Editing a minibinder against a Dyadobacter RelE/ParE family toxin

The surface the binder covered on this Dyadobacter type II toxin-antitoxin system RelE/ParE family toxin comprised two helical stretches, the turn between them and a neighboring hydrophobic loop. Every structure and every gain or loss described here was computed, not measured.

Target sequence: MALYNILLLKTAEIELNESYEWYEKQKVGLGNNFIGAISSCLSSIAGNPYKYSKRYGYELRFAPVLVFPFIIAYRAIKDDRVIHIVSIFHTSRNPKKFFS

Starting binder, 72 residues: MSEREELLEELKELLKKKKGMSRKELRKFFRKHAPLIRKAFEKGVTIDDLIDVLSAEEANILQQVFEEIENE

Co-folded model of the target and the binder:
């Protein structure tokens, strides 16, 4: 069964790079751990894009990242078998980004 | 004191016991204590709170243990 393709949108790409750099500044190697956790979450999403319910009115789904305090906001585009990763955000630093 | 802060303090005290453990011993240690660690995560404790008490390698081992548990 073919998996959905992952497309990181611009905001998510910037957030990913910024978070990687932040973790590396805290402790060398921790950024790589973070990337690994993000990759695992993205693989889980690609394998089951509808696992997480849509939030009211916006077609976005939200996957929590294991161990790290991040959420991946995404949309599944069925016709193209593409998942748009809209945001990768820290739950403590931006807790209201999509939930207010 | 909140439940989050109580659990964080309990977890940090527990983590003092990891001193000197090999990678294999540490995996067993994290697995043994996974219920407490999971409860702490559920109440808002995160890896960010533990940066000062875990090396990057120790954090990676913790991460691997929880990924394994998630898939069981």
């Amino acid at each position: 069964m073919a998996l959905y393709n992952i497309l990181l949108l611009k905001t998510a790409e910037i957030e990913l790079n910024e978070s990687y750099e932040w973790y590396e500044k805290q402790k060398v190697g921790l950024g790589n751990n973070f990337i690994g956790a993000i990759s695992s979450c993205l693989s889980s999403i690609a394998g089951n894009p509808y696992k997480y319910s849509k939030r009211y009115g916006y077609e976005l789904r939200f996957a929590p990242v294991l161990v790290f305090p991040f959420i991946i906001a995404y949309r599944a585009i069925k016709d193209d078998r593409v998942i748009h990763i809209v945001s990768i955000f820290h739950t403590s630093r931006n807790p209201k980004k999509f939930f207010s | 004191m909140s439940e989050r802060e109580e659990l964080l303090e309990e977890l940090k005290e527990l983590l003092k016991k990891k001193k000197g453990m090999s990678r294999k011993e540490l995996r067993k240690f994290f697995r043994k204590h996974a219920p407490l660690i999971r409860k702490a995560f559920e109440k808002g404790v995160t890896i960010d709170d533990l940066i000062d008490v875990l090396s990057a390698e120790e954090a990676n081992i913790l991460q691997q243990v929880f990924e394994e548990i998630e898939n069981e």

At the start, a binder loop carrying T46, I47, D48 and I51 lay across the target's V67 to P69 and W22 to L30. The binder's third helix, from A56 to E67, ran past target G29, N33, S40 and L66. Each round edited the running best, initially this design.

The first round made I47K+A56G, by the model's reckoning a far weaker binder. I47 had packed against target V67 and F68, and A56 against target K27 and G29. No reliable pose emerged. A charge on a greasy patch and a helix-loosening glycine were both plausible causes.

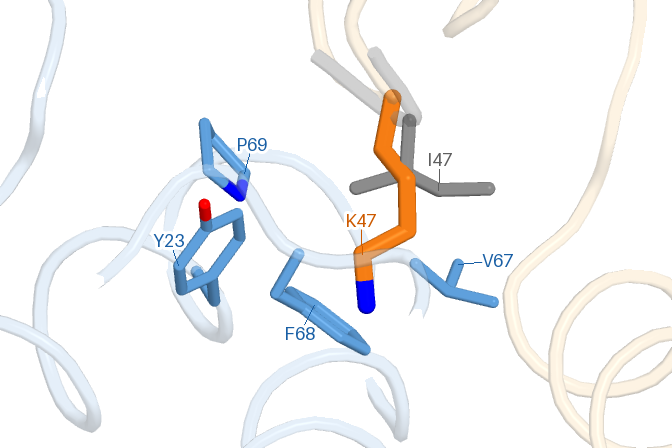
I47K laid onto the earlier pose by target Y23, V67, F68 and P69, with the old side chain gray, the new one orange and target residues blue. Dashes in these pictures mark polar contacts in a single prediction; the description keeps to bonds found in a majority of the models.

Introducing T46W+A56W lowered predicted binding sharply. T46 had rested on target P69, while A56 sat close enough to hydrogen-bond to target N33 through its backbone. The variant could not be placed confidently. Tryptophan may have been too bulky at 56, though either edit could have been responsible.

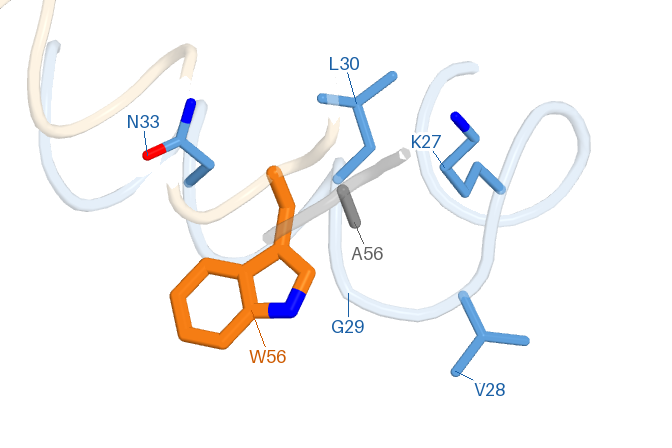
A56W beside target K27, G29, L30 and N33.

The computed verdict on A56G+E70G was greatly reduced binding, with no dependable pose. E70 had only grazed target L66, so I suspect the loss of A56's methyl group, or the cost of two glycines in one helix.

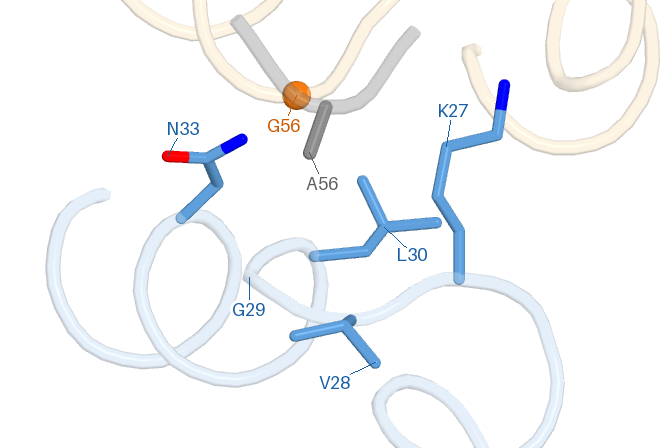
A56G beside target K27, G29, L30 and N33.

The S55Y+N60T variant was predicted to bind far worse. S55 had brushed target K27, and N60 had packed on target N33. The new pose was too uncertain to read, but beta-branched threonine generally suits a helix poorly, and tyrosine needs much more room than serine.

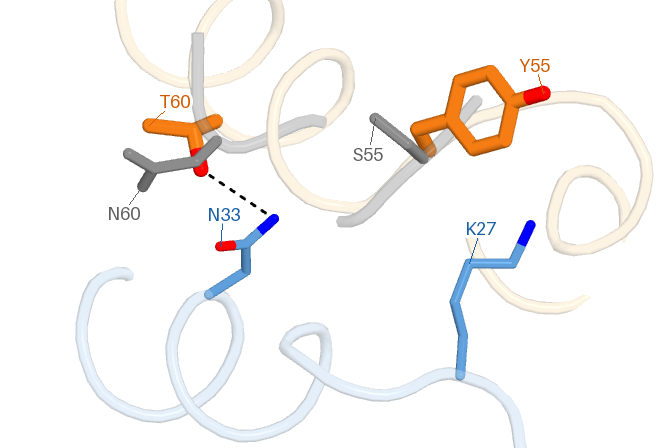
N60T and S55Y with target K27 and N33.

Set against the running best, D48S+E67A came out far worse in the model, again without a trustworthy pose. D48 had hydrogen-bonded to target Y23 and H90 and packed on W22, Y23 and P69. Binder E67 had hydrogen-bonded to target S40. Removing both carboxylates probably stripped polar anchors from both ends of the site.

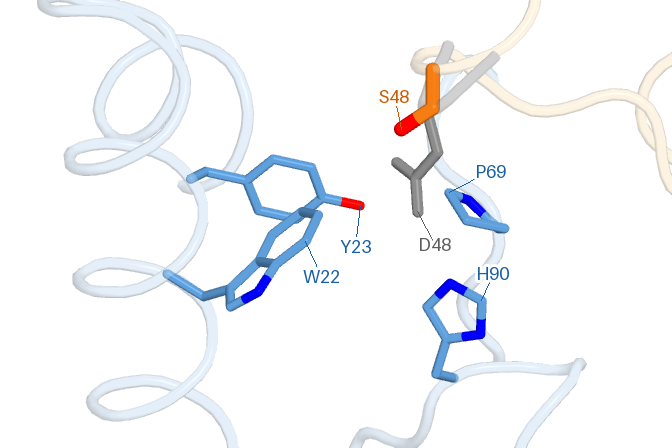
D48S among target W22, Y23, P69 and H90.

For L54Y+Q63K, predicted affinity was much lower. Y54 packed on target K27 and L30 and made a backbone hydrogen bond to K27, which leucine had hardly reached. But K63 gave up glutamine's hydrogen bond to the target N33 backbone and lay on A37 instead. Binder I51 also lost target W22 and L30, while A56 picked up L30. The new contacts apparently did not repay the old.

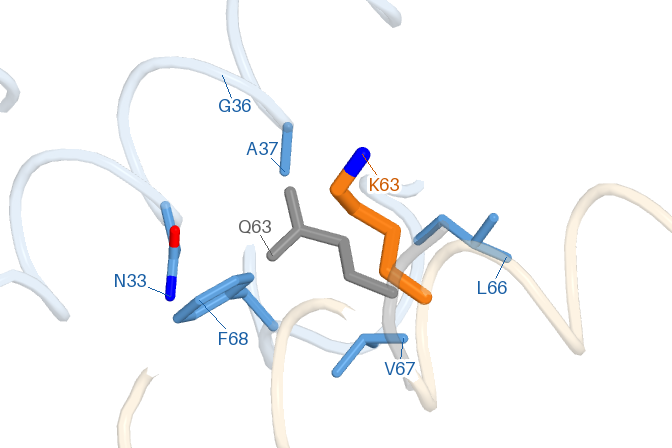
Q63K with target N33, A37, L66 and V67.

The model judged T46R+I47V a far weaker binder and found no convincing pose. Arginine brought a charge beside target P69, and valine shortened the side chain covering target V67 and F68. Either could have unsettled this hydrophobic contact.

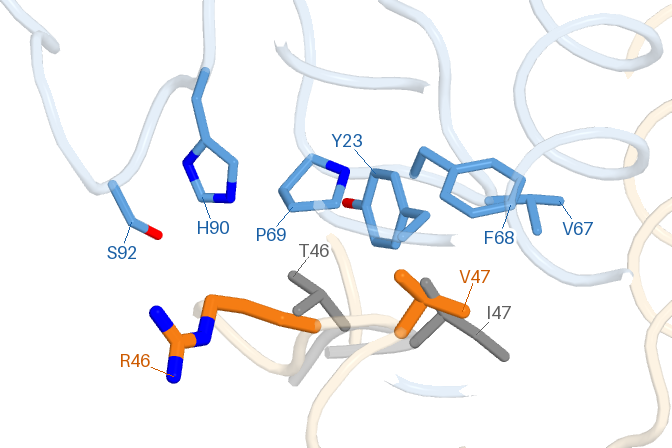
I47V and T46R near target V67, F68 and P69.

Making F41H+A56Q lowered predicted binding. Binder position 41 stayed at the fringe of target V67. Q56 added a hydrogen bond to target N33 but left K27, and binder Q63 lost its bond to the N33 backbone. Gains elsewhere, including a backbone hydrogen bond between binder I47 and target V67, did not compensate. Perhaps alanine simply fitted the turn better.

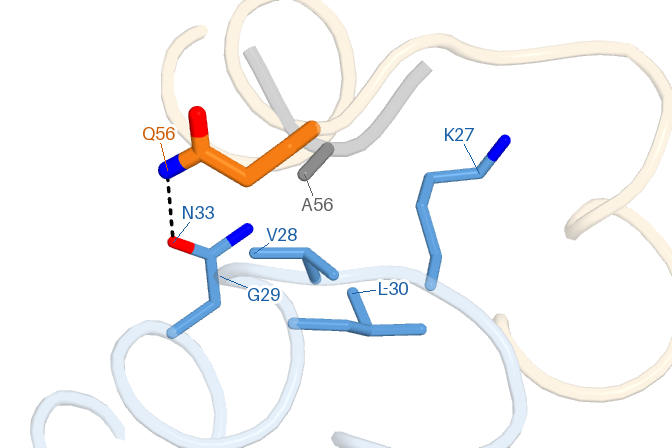
A56Q beside target K27, G29 and N33.

For T46F+A59L, the modelled verdict was reduced binding. F46 reached target F68 as well as P69, and the I47 backbone bond appeared again, while L59, like alanine, only skimmed target L30 and N33. Meanwhile binder D48 and I51 both left target W22, and D48 lost its bond to H90. Those losses may have mattered, but neither edit was tested alone.

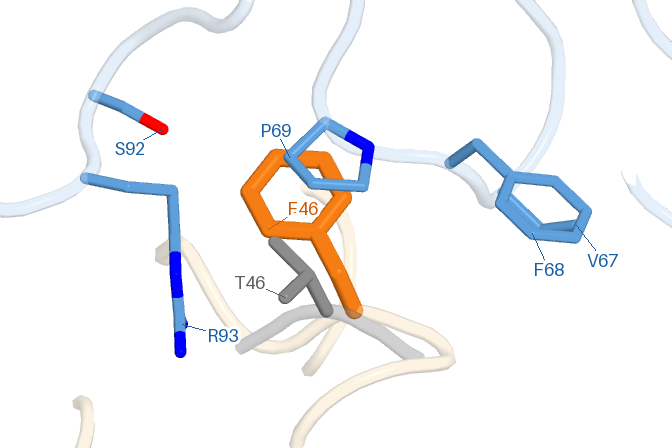
T46F with target V67, F68 and P69.

The F41K+D48A variant bound far worse in the prediction and had no credible pose. F41 had been marginal to target V67, whereas alanine at 48 could make neither of aspartate's hydrogen bonds, making it the likelier culprit.

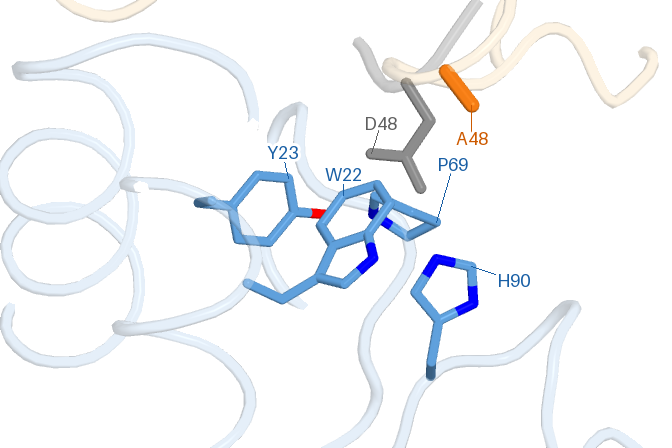
D48A laid onto the earlier pose among target W22, Y23, P69 and H90.

Compared with the running best, D48F+F66M was computed to be far worse, its placement unresolved. Binder F66 had packed on target L66, a job methionine could plausibly do. A phenyl ring at 48, however, offered target Y23 and H90 no comparable hydrogen-bonding partner.

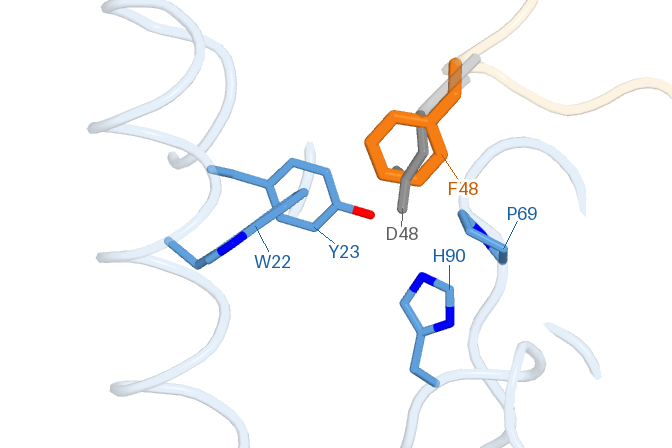
D48F among target W22, Y23, P69 and H90.

With F41K+E67A, expected affinity was lower. K41 stayed peripheral, while A67 lost the bond to target S40 and most of its contact with target L66. Binder L54 gained a backbone bond to target K27. Each edit had done far worse when paired with a D48 replacement, which suggested that losing the aspartate was the heavier blow.

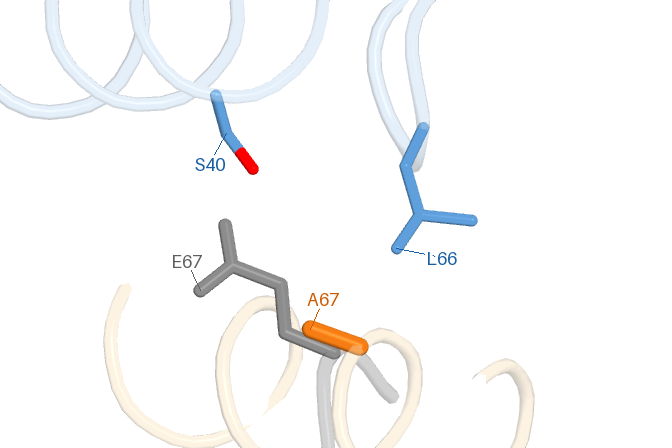
E67A beside target S40 and L66.

By the model's estimate, S55W+N60L was a much weaker binder, with no settled pose. It put a large ring near target K27 and a hydrocarbon against polar target N33. As with S55Y+N60T, I could not separate crowding at 55 from loss of the amide at 60.

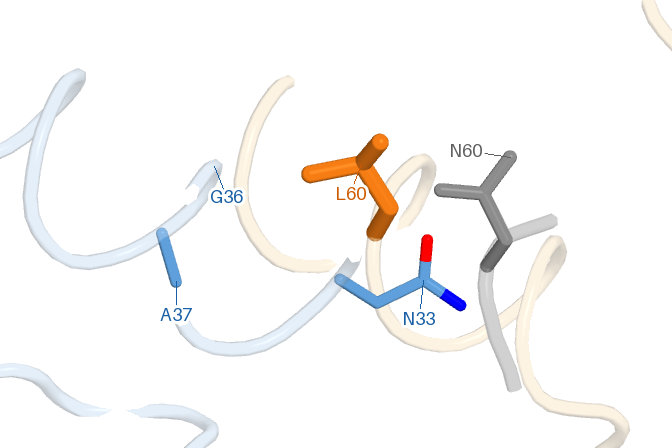
N60L beside target N33, G36 and A37.

Introducing T46Y+E70Q raised predicted binding, and the variant became the running best. Y46 spread over target V67, F68 and P69, where threonine had touched only the proline, and binder I47 gained the backbone bond to V67. Q70 remained barely in contact with target L66. Binder D48 and I51 lost target W22, and I51 also lost Q26, so W22 packing appeared dispensable. Broader coverage of the loop was the likely benefit, although phenylalanine and tryptophan at 46 had fared poorly with other partners, and removing the charge at 70 may have contributed.

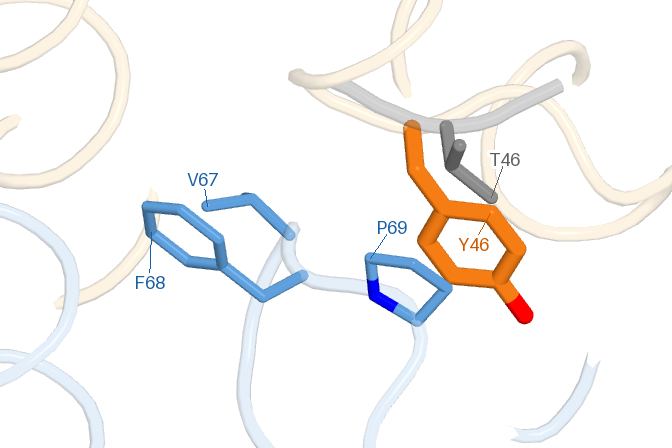
T46Y with target V67, F68 and P69.

The predicted verdict on Q63F+F66M, added to that design, was improved binding, and both edits were carried forward. F63 traded glutamine's bond to the target N33 backbone for packing on target A37 and L66, keeping contact with V67. Binder F66 had by then only grazed target L66, whereas M66 packed on both L66 and V67, though binder E67 lost its packing there. The ring and the flexible methionine seemed to enclose the hydrophobic loop together. F66M's earlier poor showing now pointed further toward D48F.

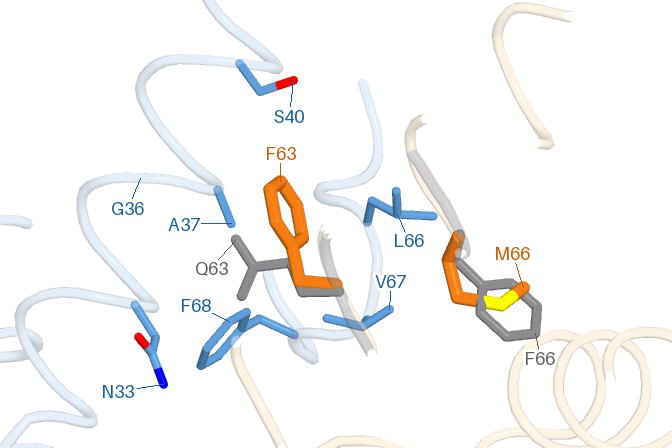
Q63F and F66M with target A37, L66 and V67.

The I47M+F63H variant was modelled as binding worse and was dropped. M47 kept isoleucine's contacts with target V67 and F68. H63 gained a hydrogen bond to target N33 and held A37 and V67, but lost target L66, which binder E67 and Q70 now packed against. Position 63 probably profited more from hydrophobic burial than from a hydrogen bond, although methionine's flexibility at 47 could also have cost something.

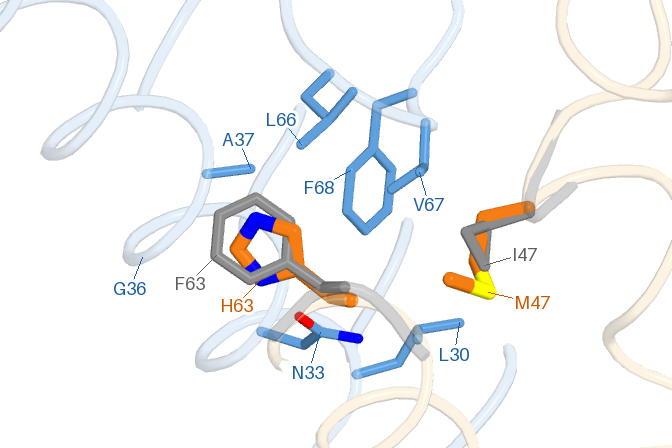
F63H and I47M with target N33, A37, L66, V67 and F68.

The best design overall was thus the start plus T46Y+E70Q and Q63F+F66M, with a confidently modelled interface and better predicted binding.

Its sequence: MSEREELLEELKELLKKKKGMSRKELRKFFRKHAPLIRKAFEKGVYIDDLIDVLSAEEANILFQVMEEIQNE

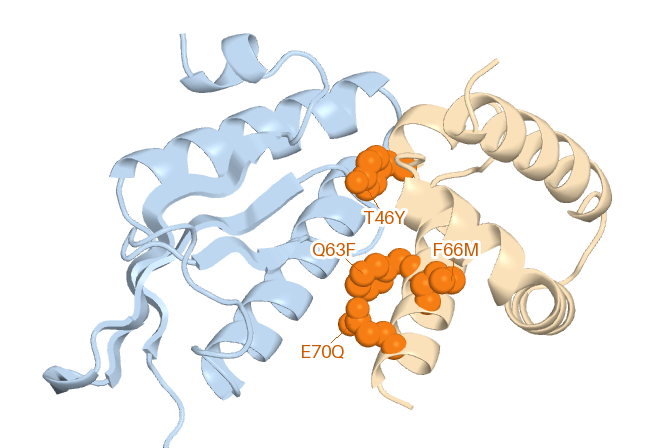
The whole final complex, target pale blue and binder pale orange, with side chains that differ from the start as orange spheres.

For this target, the predictions favored hydrophobic cover over its L66 to P69 loop: tyrosine at binder 46, isoleucine at 47, phenylalanine at 63 and methionine at 66, with F41 at the edge. Around that, they favored keeping binder D48 bonded to target Y23, I51 on target L30, a small alanine at 56 against the target's K27 to G29 turn, N60 on target N33 and E67 bonded to target S40. What they disfavored was replacing D48, glycine or bulk at 56, large rings at 55, and positive charges beside the hydrophobic loop. Since every edit came in a pair, these preferences remain inferences about individual positions.